The surface that the nanobody covered on its target, a chemotaxis protein, was built mostly from helices. Acidic side chains and arginines lay along them, interspersed with small polar residues and patches of hydrocarbon.

The target sequence was: MTLPSDHARLLEAVADELAQVRQQLDGVETLVGDLTRHAPSQDRPRVLTEAQSLDMLIQRVEALSGVLRSLGAGVTPARAVAGVTLTDLAARLSLAEGEPTAAAANAGDLLLF

The starting nanobody was: EVQLLESGGGEVQPGGSLRLSCAASGFTFSSEMMSWYRQAPGKQREWVSVIEPDGTIWYAESVKGRFTISRDNAKNTLYLQMSSLRAEDTAVYYCAKEVFRDGPRGSILRVYWGQGTLVTVKP

Backbone model:
């Protein structure tokens, strides 16, 4: 089943906007990376916490952009989400899809890991 | 490719103990910064402990004295020994490899995540 072309173009446009957001984070990513790498030992736990939060944000933006681009290219929702490697994000997107029981019914055990 | 697989999670009573394991492959384990993170439902993922390549170890204040990180380089395995567990320790626990990459504009931190293992401390 193929999406109408204006829906597909919008999905791809939103994917492009997320890719731009990812690019706009380049400077902050580098600043945080340099600060974290060179932080004094007593500060490393705190800076690692913030640095990993930024890295997780970036990985989420990349994954969402990828999902939207796949949908715009005609990939099924289930296959688009199957490519997401962040386990908690994949679980949330699969539940929002409704109930492709295979993904959600990895049923408590697999989706939690 | 980097692969991290956590195990050892389960249900435990308050005050109990669990040992988490993380089997690592696809990289030279002994030379890497390795860490544990956790994420309770609806909350941001938080750092728990890190072991640096030189063996230096750090703990989040909330787990210091109760959790012990260690690694076995011969088995490519990272461990988290958890004791005196509390209800607030309930979370999915993630093994992580943390890598600083040099780029043209400076250093970037990249985190490679495992799939997670659930620890439930019954109220």
């Amino acid at each position: 089943m193929t999406l109408p072309s204006d829906h597909a173009r919008l999905l791809e446009a939103v994917a492009d906007e997320l890719a731009q957001v990812r690019q706009q984070l380049d400077g902050v990513e580098t600043l945080v990376g340099d600060l974290t790498r060179h932080a004094p030992s007593q500060d490393r736990p705190r800076v690692l916490t913030e640095a990993q939060s930024l890295d997780m944000l970036i990985q989420r933006v990349e994954a969402l952009s990828g999902v939207l681009r796949s949908l715009g290219a005609g990939v099924t929702p289930a296959r688009a989400v199957a490519g997401v490697t962040l386990t908690d994000l994949a679980a949330r997107l699969s539940l929002a899809e409704g109930e492709p029981t295979a993904a959600a019914a990895n049923a408590g055990d697999l989706l939690l890991f | 490719e980097v692969q991290l697989l956590e195990s050892g999670g389960g249900e435990v009573q308050p005050g109990g103990s669990l040992r988490l394991s993380c089997a690592a492959s696809g990289f030279t384990f002994s030379s890497e910064m390795m860490s544990w993170y956790r994420q309770a439902p609806g909350k941001q993922r938080e750092w728990v402990s890190v072991i640096e390549p030189d063996g230096t170890i750090w703990y989040a204040e909330s787990v210091k004295g109760r959790f012990t990180i260690s690694r076995d380089n011969a088995k490519n395995t990272l461990y988290l020994q958890m004791s005196s567990l509390r209800a607030e320790d309930t979370a999915v626990y993630y093994c992580a490899k943390e890598v600083f990459r040099d780029g043209p504009r400076g250093s970037i931190l990249r985190v490679y995540w495992g799939q997670g293992t659930l620890v439930t401390v019954k109220p």

Residues were numbered sequentially along each chain, without an antibody numbering scheme. All structures were computed, and the effects on binding estimated from them were not tested by experiment. Each mutant was made from the best design so far, the incumbent, and compared with it.

The first mutant combined G106R and S107K in the binder's CDR3 loop, and the pair probably impaired binding severely. G106 had only grazed target T30 and D34, whereas S107 had hydrogen-bonded to target D34 and R37. The mutant could not be placed reliably on the target. Long, positive side chains may have crowded the loop or been repelled by R37, but neither mutation could be blamed individually.

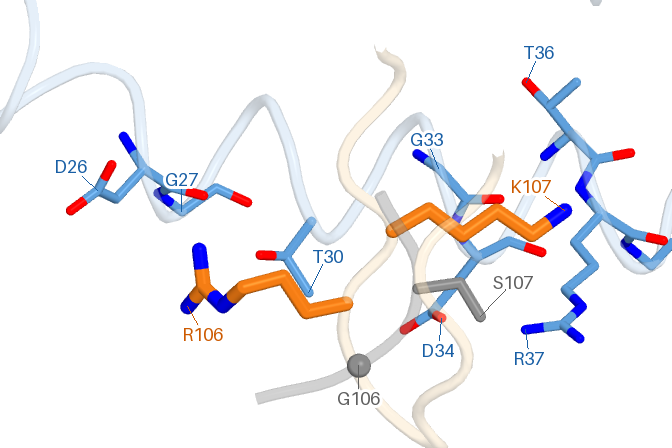
G106R and S107K are laid onto the earlier design's pose near target T30, D34 and R37, with old side chains gray, new ones orange and target residues blue. Here and below, any dashes link polar atoms that lie close in one sampled model; the text counts only contacts that most of the models share.

Predicted binding by the V111Y mutant trailed far behind that of the incumbent. The valine had rested against target D55 while its backbone hydrogen-bonded to target D55 and Q59. No dependable model of the complex emerged with tyrosine. Backbone hydrogen bonds require a close approach, which the bulky ring may have prevented.

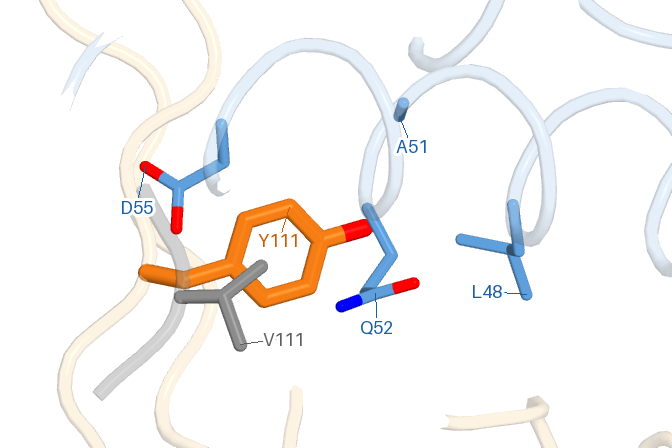
V111Y is shown with target L48, A51, Q52 and D55.

For F100L, the prediction was that binding went sharply down. The phenylalanine had lain against target T36 and R37, and with leucine the binder's position became uncertain. Since both side chains are hydrophobic, the site seemed to need something more, perhaps the reach and flat face of an aromatic ring.

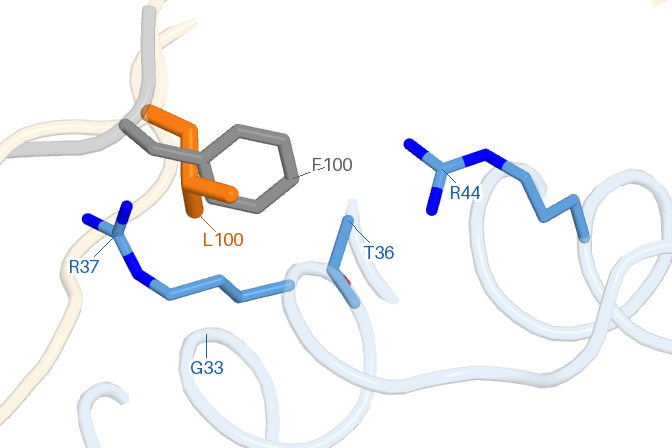
F100L appears beside target T36, R37 and R44.

Once R105L was introduced, binding was expected to increase relative to the incumbent. The arginine had contacted target D26 and T30 and formed a salt bridge with D26. Leucine touched both residues without the bridge, and a hydrogen bond from binder Q115 to target T87 also disappeared. An exposed salt bridge often contributes little because water competes for the charges, so a less flexible, nonpolar side chain may have covered this patch at lower cost. The R105L mutant became the incumbent.

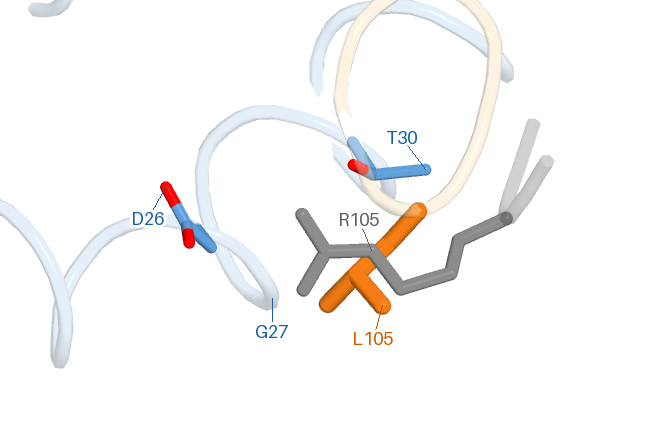
R105L is drawn with target D26, G27 and T30.

With W58T in place in CDR2, modeled binding was weaker than for the incumbent. Tryptophan had spanned target S41 and P45, while threonine reached only P45. The small, polar replacement presumably buried less nonpolar surface, and W58 was retained.

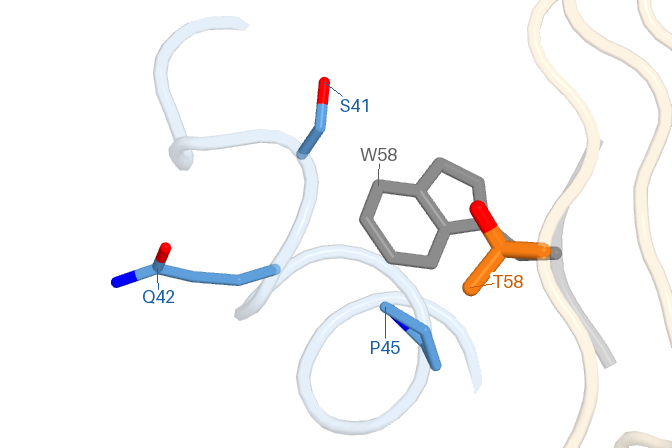
W58T is shown near target S41, Q42 and P45.

Computationally, the binder carrying R110T bound much less favorably than the incumbent. This CDR3 arginine had formed salt bridges with target D55 and E62 and leaned on target Q59. The mutant had no trustworthy placement. Threonine, short and uncharged, probably could neither reach across these acidic residues nor balance their charge.

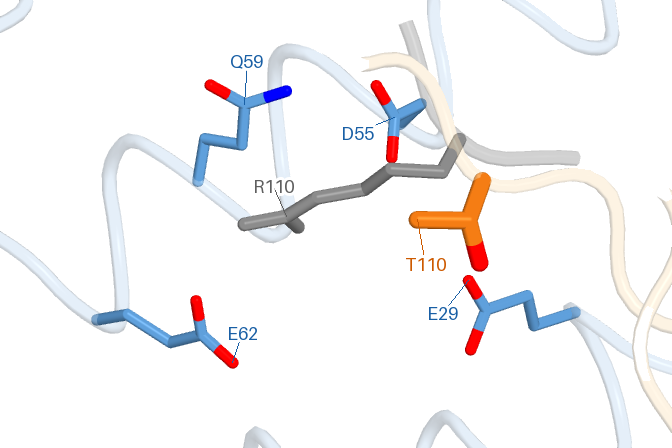
R110T appears with target E29, D55, Q59 and E62.

Together, E52R and I108L probably weakened binding greatly. Binder E52 had formed a salt bridge with target R44, and binder I108 had rested on target E29. The new contacts could not be modeled with confidence. Setting an arginine opposite R44 would turn attraction into repulsion, a plausible cause, although the part played by I108L was not separated out.

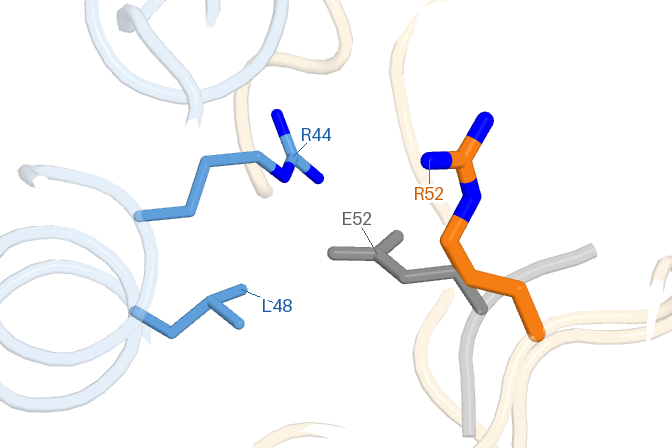
E52R is laid onto the earlier design's pose beside target R44 and L48.

Computed binding by the I108T mutant surpassed that of the incumbent. Threonine preserved the isoleucine's contact with target E29 and also reached target T30. It branches at the same carbon as isoleucine but is smaller and bears a hydroxyl, which may have suited these polar neighbors. Elsewhere, binder V111 lost contact with target Q52, and binder R110 came near the like charge of target R22, neither an obvious benefit. I108T joined R105L in the incumbent.

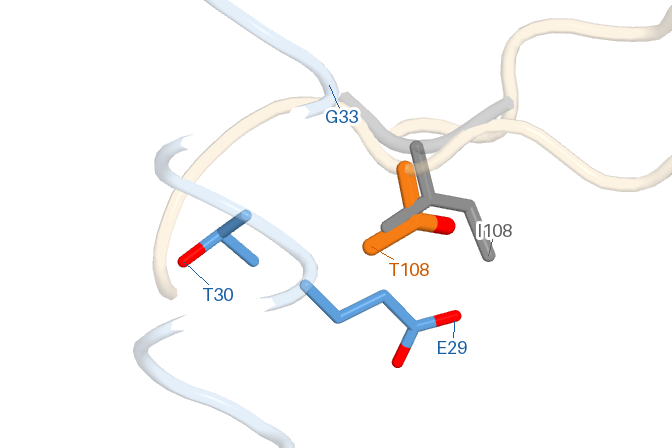
I108T is shown with target E29, T30 and G33.

The call for S107D was a steep fall in predicted binding. In the incumbent, the serine had hydrogen-bonded to target R37 and, through its backbone, to target D34. Aspartate exchanged these bonds for a salt bridge with R37, while binder D102 lost its own bridge to that arginine. The new charge pair thus appeared merely to displace an existing one, while bringing negative charge toward D34.

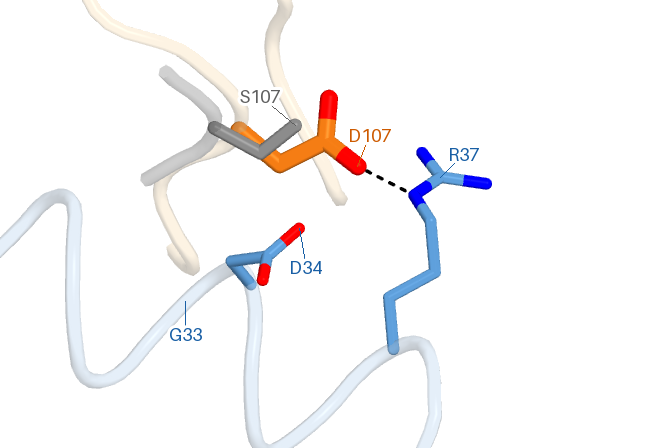
S107D is drawn beside target G33, D34 and R37.

After the mutation W58L, binding was expected to stay level with the incumbent. Tryptophan had touched target S41 in this design; leucine lay against target R44 instead, and binder V111 regained contact with target Q52. Given the poorer result with threonine, the position seemed to need some nonpolar bulk but no aromatic ring. The incumbent was unchanged.

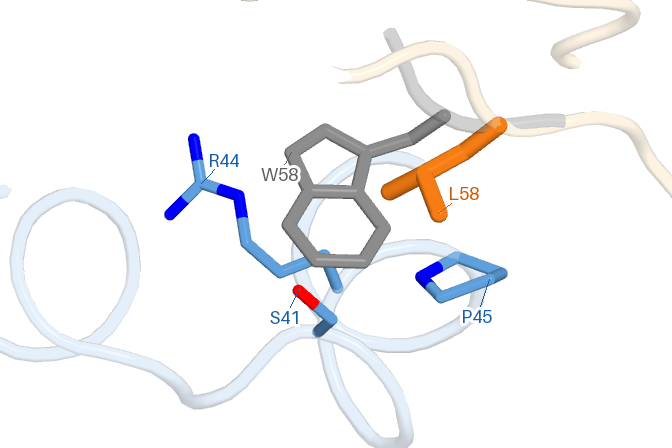
W58L appears with target S41, R44 and P45.

With L109V in place, predicted binding was far weaker than for the incumbent. Leucine had nestled against target A51. Valine kept that contact and added target T36, and binder V111 again met target Q52, so the contacts did not explain the loss. The shorter side chain, branching next to the backbone, may simply have fitted less well.

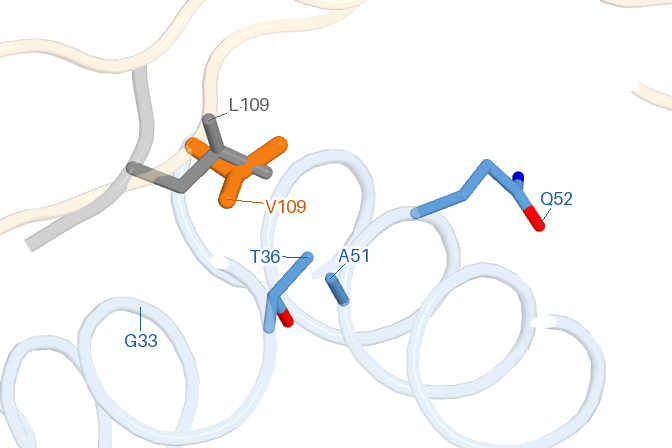
L109V is shown among target G33, T36, A51 and Q52.

In the computation, the binder carrying G106L and T108L compared very unfavorably with the incumbent. The glycine had lightly brushed target T30 and D34, and the threonine had contacted target E29 and T30. No reliable complex was obtained. Leucine might have crowded the loop at position 106 or removed a useful polar group at 108, and this mutant could not distinguish the two.

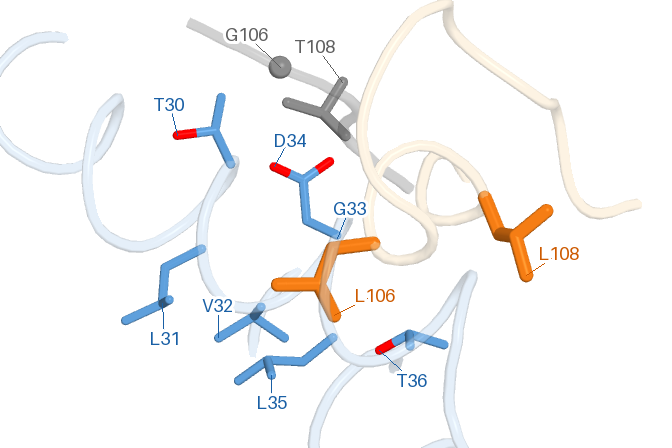
G106L and T108L are laid onto the earlier design's pose near target T30, G33 and D34.

S107T probably made little difference to binding. Threonine retained the backbone hydrogen bond to target D34, and its hydroxyl bonded to D34 where the serine's had bonded to target R37. It also fitted against target G33, D34 and R37, while binder E98 and V111 gained contact with target L48 and Q52, respectively. A small hydroxyl-bearing side chain seemed sufficient, with no evident reward for the extra contact, and S107 stayed.

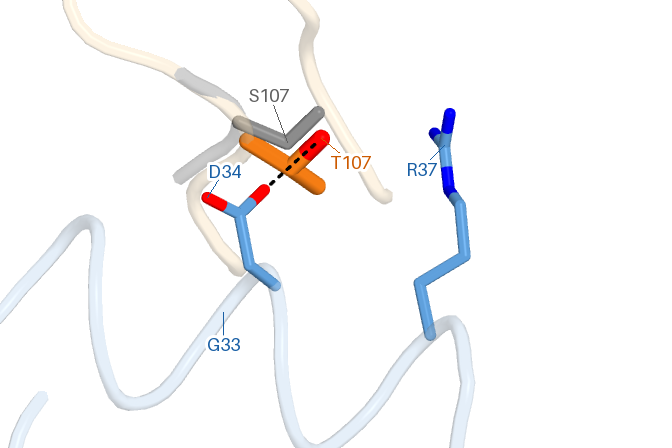
S107T is drawn with target G33, D34 and R37.

Modeled binding by the S107G mutant fell far short of the incumbent's, and its position on the target was unresolved. Glycine could in principle have kept the backbone bond to target D34, but it had no hydroxyl to offer target R37. Its flexibility may also have loosened the loop.

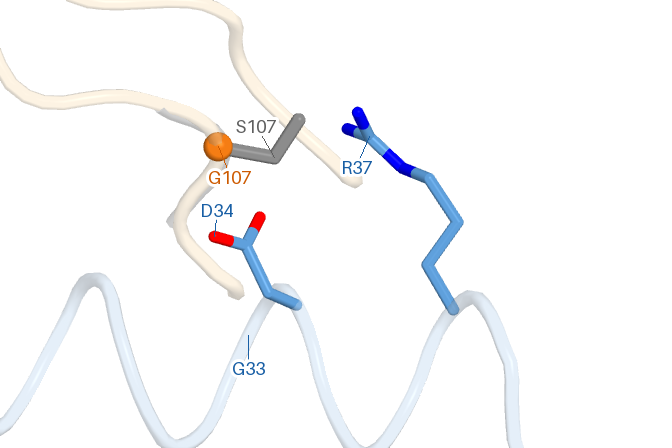
S107G appears beside target G33, D34 and R37.

For R110N, the computed verdict was that binding dropped heavily. Despite lying near target R22, the arginine had maintained its salt bridges with target D55 and E62 and its contact with target Q59. Asparagine, like threonine before it, gave no credible complex. Polarity alone apparently could not replace a long, positively charged side chain.

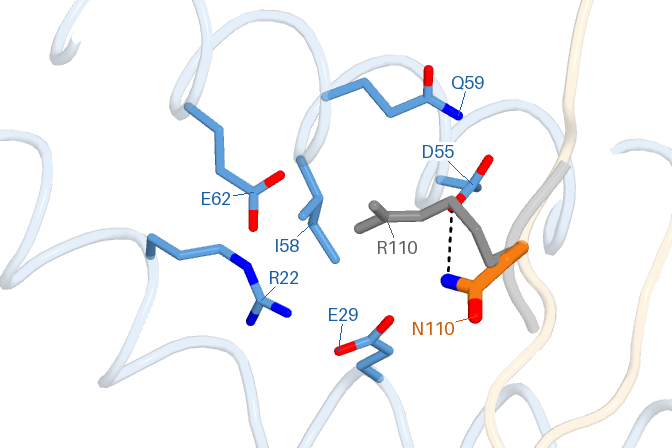
R110N is shown with target R22, D55, Q59 and E62.

Once S107G and R110E were combined, binding was expected to decrease greatly relative to the incumbent. The mutations removed the hydroxyl that had bonded to target R37 and put an acid where arginine had paired with target D55 and E62. The binder could not be positioned with any certainty. Charge repulsion was plausible, but S107G had been very damaging alone, so the contribution of R110E remained unknown.

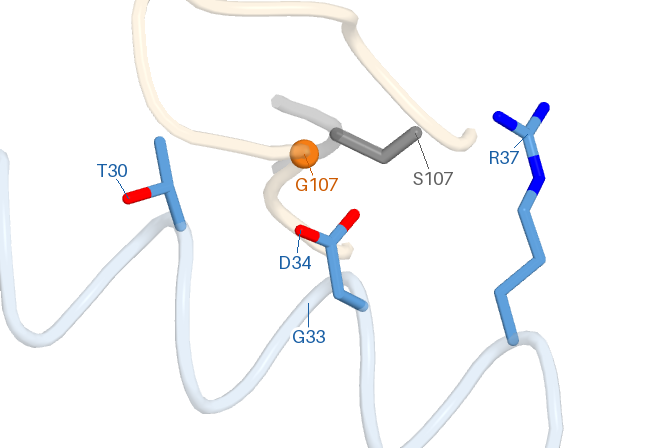
S107G is laid onto the earlier design's pose near target T30, D34 and R37.

With W58L and E98L in place, predicted binding was stronger than for the incumbent. Binder position 58 again traded target S41 for target R44, while position 98 only skimmed target L48 before and after. In the binder's framework, Y37 gained a hydrogen bond to the backbone of target L48, P41 met target F113, and V92 met target L110, although binder R45 lost contact with target M56. Because W58L alone had been neutral, the gain pointed to E98L, by itself or in concert with L58. Removing a charge beside the nonpolar L48 may have let the framework settle more favorably. Both mutations were kept.

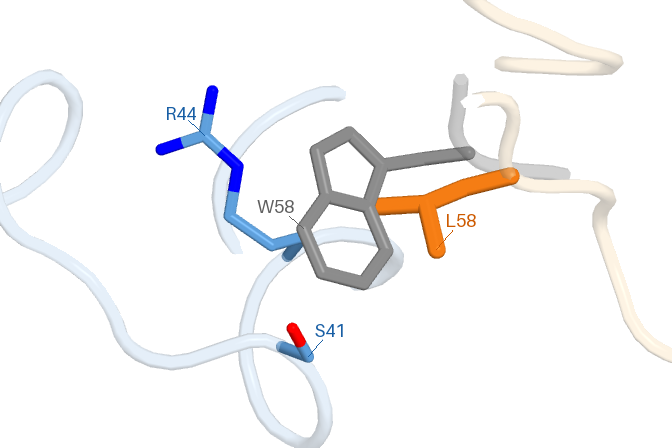
W58L is drawn beside target S41 and R44.

The best design overall therefore carried W58L, E98L, R105L and I108T. It was predicted to bind far better than the starting nanobody, and its interface was modeled with confidence.

Its sequence was: EVQLLESGGGEVQPGGSLRLSCAASGFTFSSEMMSWYRQAPGKQREWVSVIEPDGTILYAESVKGRFTISRDNAKNTLYLQMSSLRAEDTAVYYCAKLVFRDGPLGSTLRVYWGQGTLVTVKP

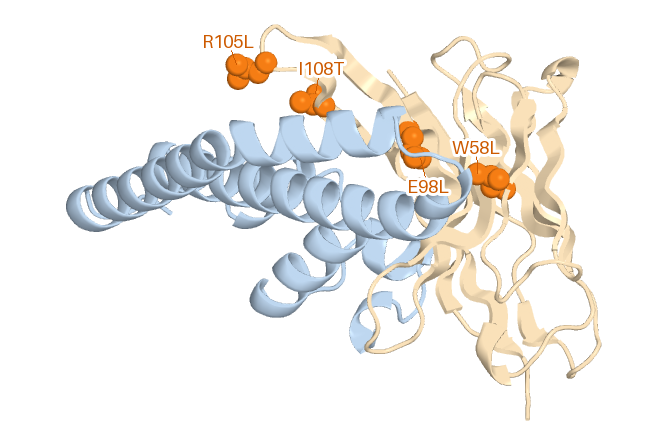
The whole final complex is shown with the target pale blue, the binder pale orange and the side chains changed by W58L, E98L, R105L and I108T as orange spheres.

The predictions favored a binder that engaged this target through a closely fitted CDR3. The loop did best with an aromatic ring at 100 against target T36 and R37, serine or threonine at 107 beside target D34, leucine at 109 on target A51, arginine at 110 reaching target D55 and E62, and a compact valine at 111 with its backbone bonded to the target. In the modeled complex, binder E52 and D102 paired with target R44 and R37, while framework residues Y37, R45, W47 and W113 covered the region around target L48 and Q52. Around this core, the predictions preferred leucine at binder position 105, threonine at 108, a sizable nonpolar side chain at 58 and, at least alongside L58, leucine over glutamate at 98. They disfavored shortening binder F100, L109 or R110, putting a bulky ring at 111, and placing glycine or an acid at 107. Large residues at 106 and a positive charge at 52 also looked best avoided, though each was tried only in company with another mutation.